The starting design was a 125-residue nanobody set against a YdhG-like domain-containing protein from Anaerorhabdus furcosa. All structures and binding outcomes here were predicted rather than measured.

Target: MHTVDHYLESLKGIRKNRLEEVVDYIRTKYPHVEESCSLSPKWNYPTFKTGDNYVALASVKNYISIHFGRYGATKIIGERNPKIQTKVGCVNIKDKDEWPIEDIQKAIDFTLR

Starting nanobody: QVQLQESGGGLVQAGGSLRLSCAASGRTSDIFEMGWFRQAPGKEREFVATISWSGGSTYYTDSVKGRFTISRDNAKNTVYLQMNSLKPDDTAVYYCAAFVMTENEDGEPDFEAYWGQGTQVTVSS

In silico complex, binder last:
């Protein structure tokens, strides 16, 4: 069975460092959210849920994708970071992009609080 | 791959009520949130209300809180917007939206928004 720790151990370099930072933030601030490595039956990615809302973290081919299961969360990031690709339910952050950890944390707070 | 069909718009006097409906068809199992947006002439489309697809949590823009209620009927894959105490400022084309988790060409999770055609709501004073 896939766990978040096993997922993080499979990563290397900047992808690992960036995702560990986010996982540590969520675990520290929201220790009661439901943690799994199952975004869906199809995708085994770290997922943190409270009620209907969730945050998921995916290291994919070209970027880290951070998924927010609450409308409006990605705007928190996109408003101050116009070079980061922002969609309705995710932000896609390339290795060369600056890592806006403070805005990521705000979007996580908006989603999980 | 999701089709949205809106209905229920019309002309109503200030203080009146309308109920909008939006029926979703196609790959509805991948929807994570649905909602209503509106666009008045010369203005940008703005958020009105959303409902989470799995648990039914609802969210509203401030100007409609207490007057509008979003709800859903899972058996019909339909979302509703009950609009009470309507004001002339509510006049707009109302659009249904579905926010869908999709798969890109590499088999990776991605997101898309699907929109209905819009239904006109006109509130006369």
């Amino acid at each position: 069975m896939h766990t978040v720790d096993h997922y993080l151990e499979s990563l290397k370099g900047i992808r690992k460092n960036r995702l560990e930072e986010v996982v540590d933030y969520i675990r520290t601030k929201y220790p009661h959210v439901e943690e799994s490595c199952s975004l869906s039956p199809k995708w085994n990615y770290p997922t943190f849920k409270t009620g209907d809302n969730y945050v998921a973290l995916a290291s994919v081919k070209n970027y880290i994708s951070i998924h927010f299961g609450r409308y409006g969360a990605t705007k928190i990031i996109g408003e101050r970071n116009p070079k980061i690709q922002t969609k309705v339910g995710c932000v896609n952050i390339k290795d060369k992009d600056e890592w806006p950890i403070e805005d990521i944390q705000k979007a996580i707070d908006f989603t999980l609080r | 791959q999701v089709q949205l069909q809106e209905s229920g718009g019309g002309l109503v006097q200030a203080g009146g009520s309308l109920r909008l409906s939006c029926a979703a068809s196609g790959r509805t199992s991948d929807i994570f949130e649905m909602g209503w947006f509106r666009q008045a002439p010369g203005k940008e489309r703005e958020f009105v209300a959303t409902i989470s697809w799995s648990g039914g949590s609802t969210y509203y823009t401030d100007s409609v809180k207490g007057r509008f209620t979003i709800s859903r009927d899972n058996a019909k894959n339909t979302v509703y917007l009950q609009m009470n105490s309507l004001k002339p400022d509510d006049t707009a084309v109302y659009y249904c939206a579905a926010f869908v988790m999709t798969e890109n060409e590499d088999g990776e999770p991605d997101f898309e928004a699907y929109w209905g055609q819009g239904t006109q709501v006109t509130v006369s004073s």

Numbering runs sequentially along each chain, rather than by an antibody scheme. The binder's Glu33, Phe37, Phe47, Thr50 and Phe99 gathered around target Tyr71, while CDR2 hydrogen-bonded to target Asp52 and Asn53. The long CDR3 lay across target Leu39, Trp43, Tyr45 and His67, with salt bridges to target Lys42 and Lys87.

## Round 1: E33I+E103V+F111L

Introducing E33I+E103V+F111L sharply weakened predicted binding. The complex could not be modelled reliably. Isoleucine and valine cannot reproduce the glutamates' bonds to the target's Tyr71 backbone and Lys42, and leucine offers target His67 and Cys90 no ring, but no single substitution could be blamed.

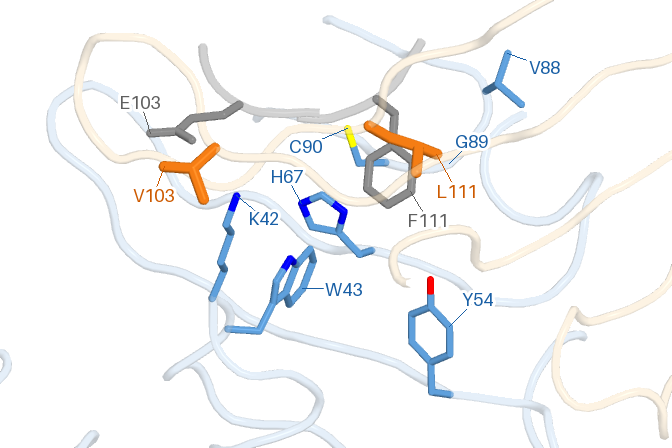
F111L and E103V near target Lys42, Trp43 and His67, with old side chains gray, new ones orange and target residues blue. Dashes in these pictures mark polar contacts in a single prediction; the description keeps to bonds found in a majority of the models.

## Round 2: N104D

With N104D, expected binding went far down. The binder's Asn104 had only grazed target Tyr63, and the variant found no dependable placement. Extra charge may have disturbed an already acidic CDR3, but the contacts do not explain the loss.

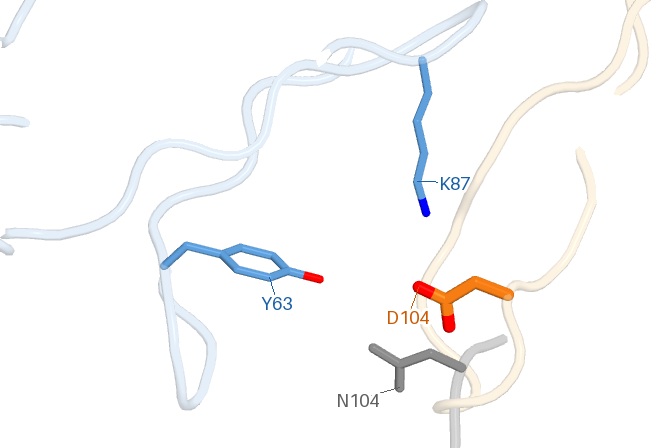
N104D with target Tyr63 and Lys87.

## Round 3: S57W+P109V

The verdict on S57W+P109V was a large predicted loss. The nanobody moved, with its Trp57 meeting target Lys49 instead of hydrogen-bonding to Asp52. Binder Val109 left proline's site among target Leu39, Trp43, Tyr45 and His67 for Val60 and Tyr63. New contacts elsewhere apparently could not compensate.

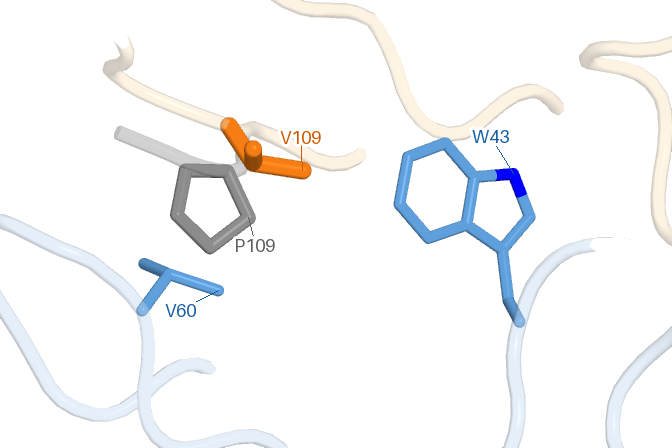
P109V near target Trp43 and Val60, with the old binder overlaid on the new pose.

## Round 4: P109W

P109W alone was predicted to weaken binding greatly. No credible complex emerged. Proline both restricts the backbone and offers a compact nonpolar ring, so tryptophan probably sacrificed loop shape as well as the fit against target Trp43, Tyr45 and His67.

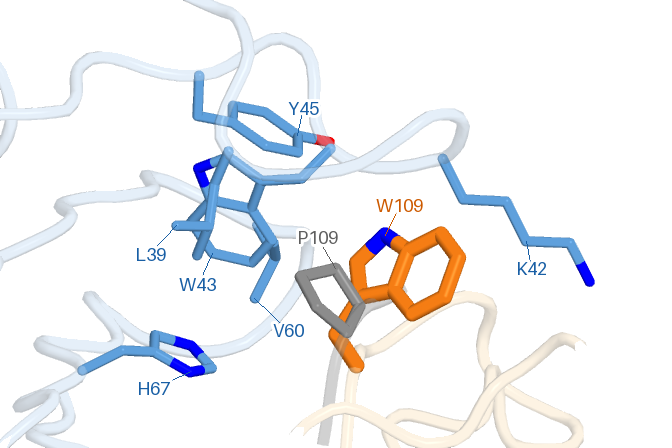
P109W among target Leu39, Trp43, Tyr45 and His67.

## Round 5: P109W+F111Q

After P109W+F111Q came severe impairment of modelled binding. Glutamine replaced the ring resting on target His67, Gly89 and Cys90, and the binder's placement was again uncertain. Since P109W had done as much alone, this said little about position 111.

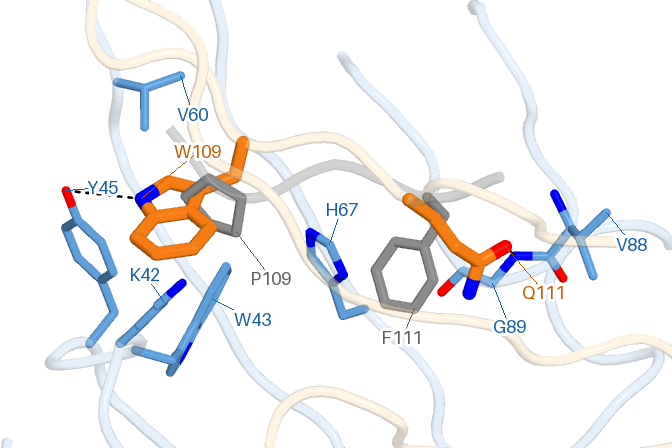
P109W and F111Q near target Trp43, Tyr45, His67 and Gly89.

## Round 6: T102N

Introducing T102N greatly weakened predicted binding. The binder's Thr102 had merely brushed target Trp43, yet the variant could not be placed reliably. Contacts offer no explanation, although the branched threonine may have helped shape CDR3.

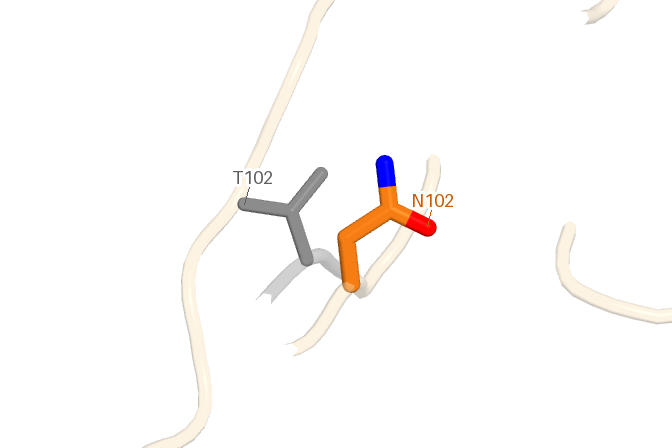
T102N, with no target residue close enough to be drawn.

## Round 7: E33M+F99W+E112V

With E33M+F99W+E112V, expected binding fell steeply. Binder Met33 lay against target Arg70 and Tyr71 but lost glutamate's hydrogen bond to the Tyr71 backbone. The binder's Trp99 still met target Tyr71 and Val88, while its Val112 gave up a marginal Val88 contact. The missing hydrogen bond is a plausible cause, though it was not isolated.

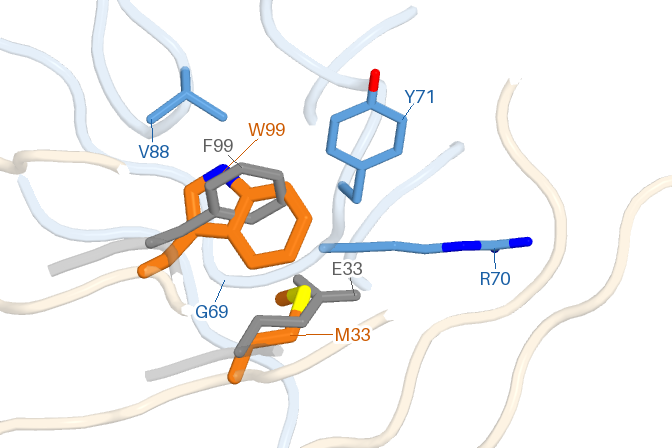
E33M and F99W near target Arg70, Tyr71 and Val88.

## Round 8: D110E

D110E was judged strongly unfavorable for predicted binding. The binder's Asp110 had formed a salt bridge with target Lys87, and the variant yielded no trustworthy complex. Glutamate keeps the charge but reaches farther, suggesting that geometry mattered here.

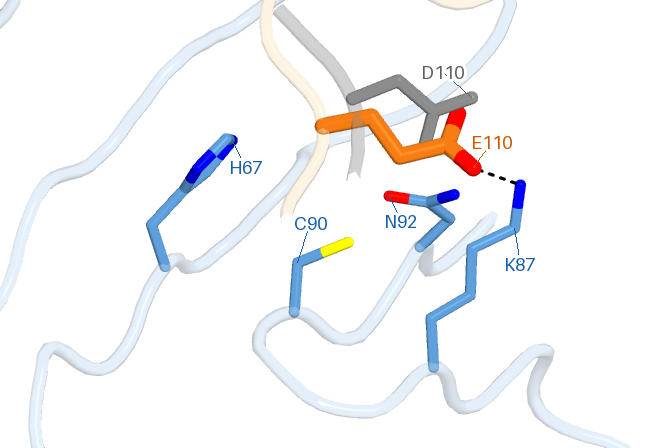
D110E with target His67, Lys87, Cys90 and Asn92.

## Round 9: F32E+E33Q+F111M

F32E+E33Q+F111M was predicted to strengthen binding, and became the running best. Where phenylalanine had leaned on target Gly69, binder Glu32 hydrogen-bonded to target Tyr54. Binder Gln33 bonded to the backbone of target Gly69 as well as Tyr71. The binder's Met111 settled against target Val88 and Gly89, leaving His67 and Cys90, and its Glu108 lost a bond to the target's Lys61 backbone. The new polar pairings may have helped, but the credit belongs to the set.

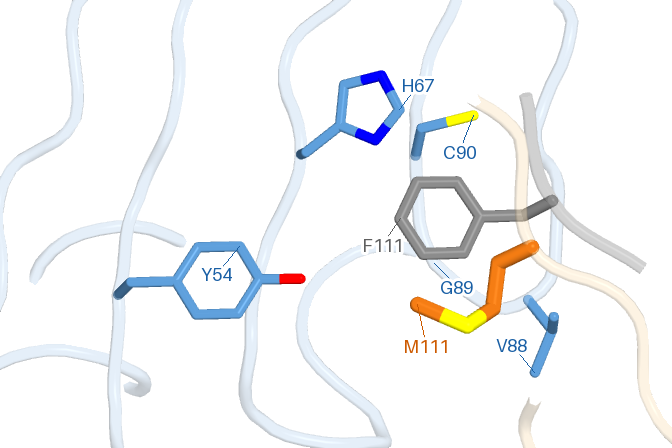
F111M near target His67, Val88, Gly89 and Cys90.

## Round 10: E108T+P109Q

What followed E108T+P109Q was a large drop in modelled binding. The binder's Glu108 had rested on target Val60 and hydrogen-bonded to Tyr63, while its Pro109 filled the neighboring aromatic site. With a shorter side chain at 108 and a flexible, polar one at 109, no convincing arrangement was found.

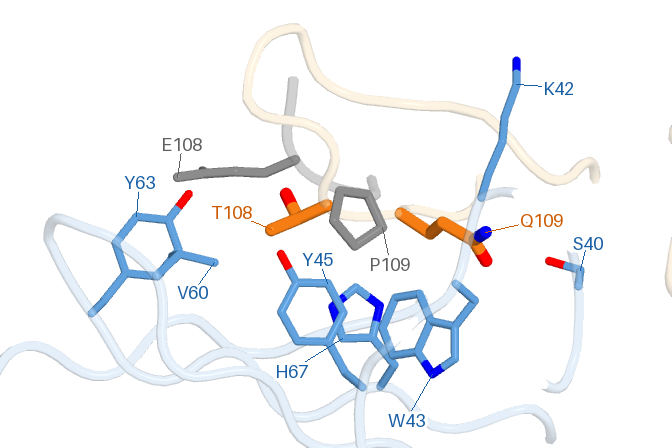
P109Q and E108T near target Trp43, Tyr45, Val60 and Tyr63.

## Round 11: S52R

Introducing S52R improved predicted binding, and it was carried forward. The binder's serine had reached only target Asp52. Arginine extended along target Asp52, Asn53, Tyr54 and Gly69, hydrogen-bonding to the backbones of Asp52 and Gly69. Its length and hydrogen-bond donors probably let it tie these target loops together.

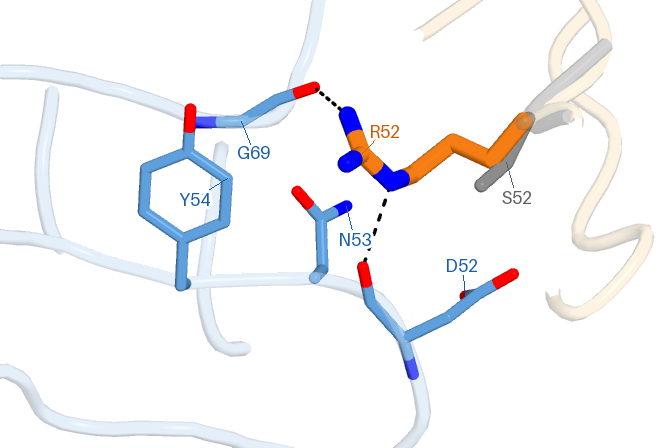
S52R with target Asp52, Asn53, Tyr54 and Gly69.

## Round 12: T50Y+E108P

With T50Y+E108P, expected binding went down sharply. Binder Tyr50 lost threonine's contact with target Tyr71 and only skimmed Asn53 and Arg70. Binder Pro108 left target Val60 and Tyr63 for a patch including Trp43, Tyr45 and His67. The nanobody repositioned, separating its Phe47 from target Tyr71 and its Glu32 from target Tyr54. Either substitution could have driven the move.

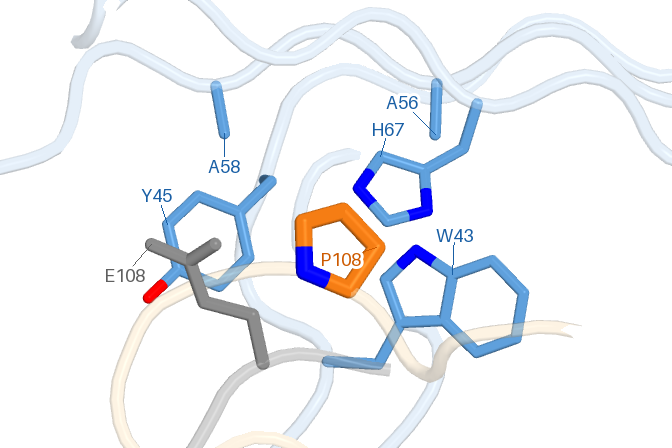
E108P near target Trp43, Tyr45 and His67, with the old binder overlaid on the new pose.

## Round 13: E103Y+E108Q

For E103Y+E108Q, the call was much weaker predicted binding. Binder Gln108 kept glutamate's contacts with target Val60 and Tyr63. Binder Tyr103 hydrogen-bonded to target Ser40 and touched Lys42, but the salt bridge was gone, as was the distant bond from binder Glu32 to target Tyr54. Removing charge near Lys42 may have contributed.

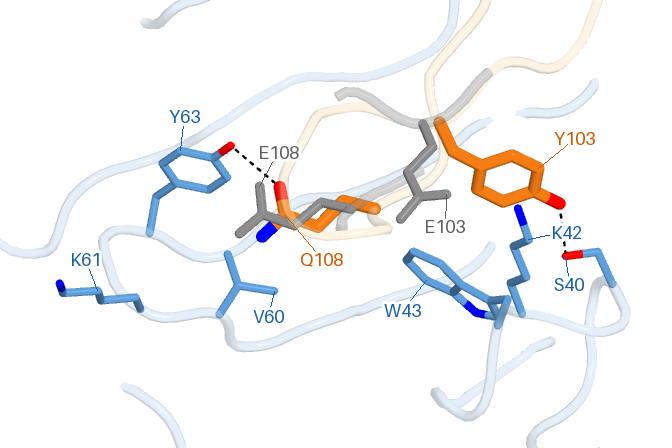
E108Q and E103Y near target Ser40, Lys42, Val60 and Tyr63.

## Round 14: Y59Q+E103V+G107L

Y59Q+E103V+G107L was predicted to weaken binding substantially. Binder Gln59 traded tyrosine's contacts with target Asn53 and Arg70 for a bond to the Tyr71 backbone. The binder's Val103 and Leu107 lost their hold on target Lys42 and Trp43, and its Pro109 withdrew from target Leu39 and His67. CDR3 appeared to loosen, although binder Asp30 now paired with target Lys42.

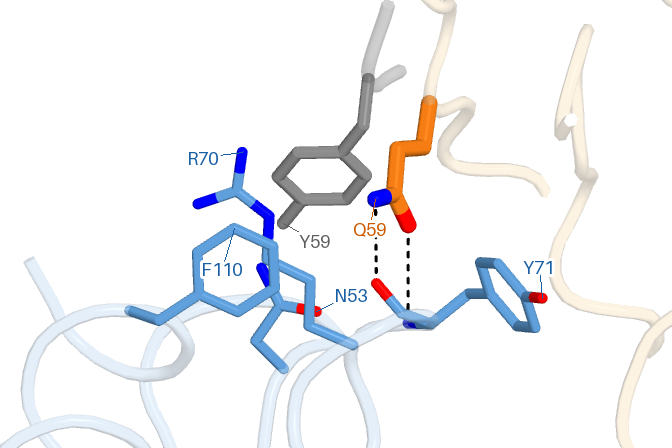
Y59Q near target Asn53, Arg70 and Tyr71.

## Round 15: E108M

The consequence of E108M was impaired binding in the model. Methionine lay against target Tyr45, Ala58 and Val60, and the hydrogen bond to target Tyr63 passed to binder Asp106. The binder's Met101 lost target Leu39 and its Pro109 lost target Tyr45, so the new nonpolar contacts seemed to come at their neighbors' expense.

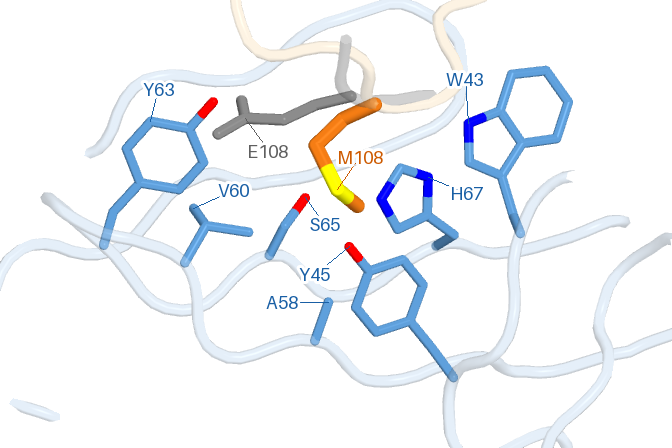
E108M near target Tyr45, Ala58, Val60 and Tyr63.

## Round 16: E108G

Introducing E108G weakened predicted binding. Glycine gave up target Val60 and Tyr63 and only grazed Trp43, while binder Glu32 lost its bond to target Tyr54. Together with the methionine result, this suggested that position 108 benefits from both reach and a polar tip.

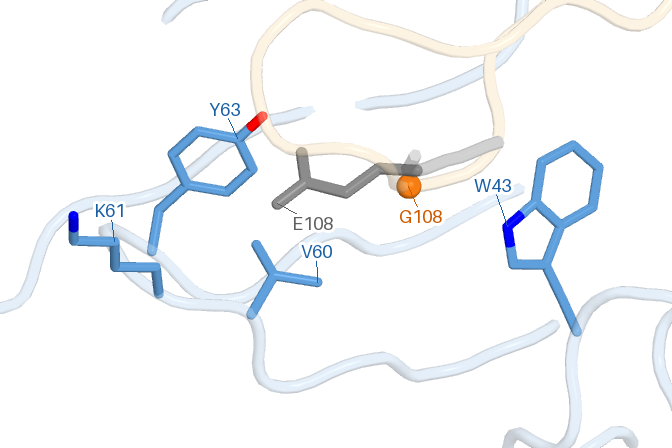
E108G with target Trp43, Val60, Lys61 and Tyr63.

## Round 17: E32Q+Q33E+E108G

With E32Q+Q33E+E108G, expected binding dropped steeply. The binder's Gln32 and Gly108 made no lasting contact, abandoning target Tyr54, Val60 and Tyr63, and its Glu33 bonded to the backbone of target Tyr71 instead of Gly69. The whole nanobody shifted. The loss exceeded that of E108G alone, implicating the CDR1 pair without separating its members.

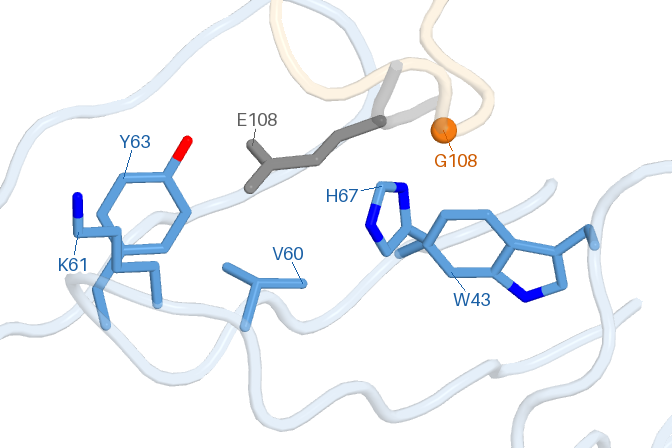
E108G near target Trp43, Val60, Tyr63 and His67.

## Round 18: T50S+E103D+D110G

T50S+E103D+D110G was judged unfavorable for predicted binding. Binder Ser50, lacking threonine's methyl, lost target Tyr71. Binder Asp103 kept the salt bridge to target Lys42 but no longer reached Trp43, and binder Gly110 forfeited the bridge to target Lys87. Each smaller side chain gave something up, so the cost may have been shared.

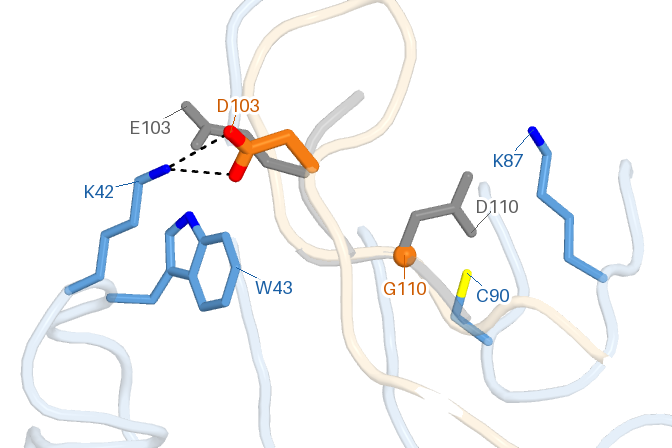
E103D and D110G near target Lys42, Trp43 and Lys87.

## Round 19: Q33E+M111S

Q33E+M111S was predicted to strengthen binding, and was kept. Binder Glu33 exchanged the bond to target Gly69 for one to the Tyr71 backbone, also resting against that residue. Binder Ser111 hydrogen-bonded to the target's Gly89 backbone and touched Cys90, while binder Ala113 took over methionine's contact with target Val88. The binder's Pro109 gained a backbone bond to target His67, and its Glu108 switched from target Tyr63 to the Lys61 backbone. Small, polar serine may have let CDR3 sit closer, though neither substitution was tested alone.

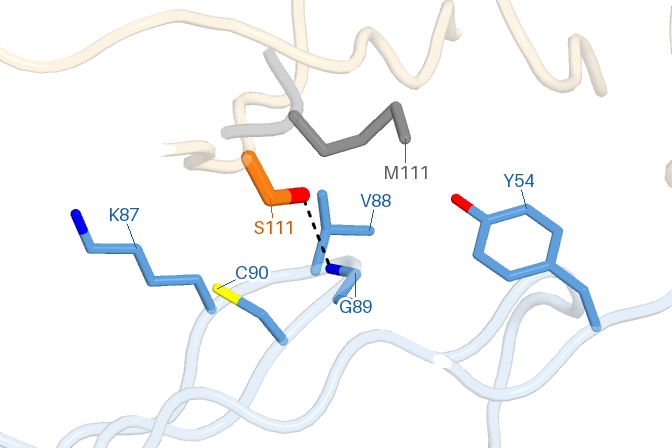
M111S near target Lys87, Val88, Gly89 and Cys90.

## What the target wants

The best design overall came from round 19. It differed from the start by F32E, S52R and F111S, and was predicted to bind far better, with a confidently modelled interface.

Final nanobody: QVQLQESGGGLVQAGGSLRLSCAASGRTSDIEEMGWFRQAPGKEREFVATIRWSGGSTYYTDSVKGRFTISRDNAKNTVYLQMNSLKPDDTAVYYCAAFVMTENEDGEPDSEAYWGQGTQVTVSS

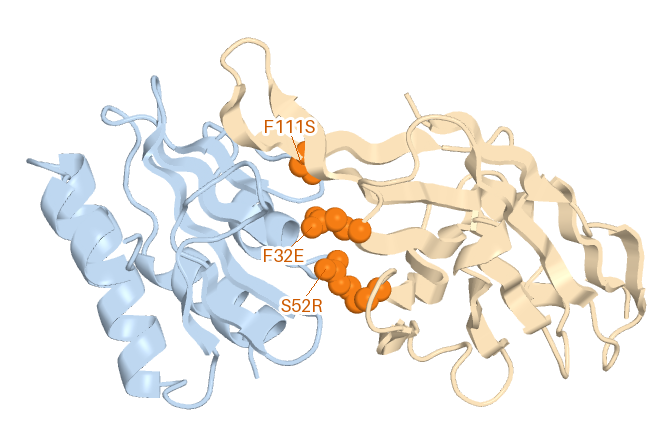
The final complex, target pale blue and binder pale orange, with side chains that differ from the start as orange spheres.

The predictions favor surrounding target Tyr71 with the binder's Phe37, Phe47, Thr50 and Phe99, plus glutamate or glutamine at binder position 33 to bond with its backbone. Nearby, they favor binder Arg52 spanning target Asp52 and Gly69, the only gain traced to a single substitution. Binder Glu32 suited target Tyr54, while the binder's Ser57 and Tyr59 supplied hydrogen bonds to target Asp52 and Asn53.

In CDR3, they favor compact Pro109 against the target's aromatic patch, with binder Met101 and Gly107 alongside target Trp43. The binder's Glu103 and Asp110 answered target Lys42 and Lys87, its Glu108 offered length and polarity beside target Val60, and a small hydroxyl at binder position 111 suited the target's Gly89 backbone.

The predictions argue against replacing binder Pro109, trading these polar partners for hydrophobic bulk, or assuming that conservative changes are safe. Even the binder's Thr102 and Asn104, which scarcely met the target, were best left alone.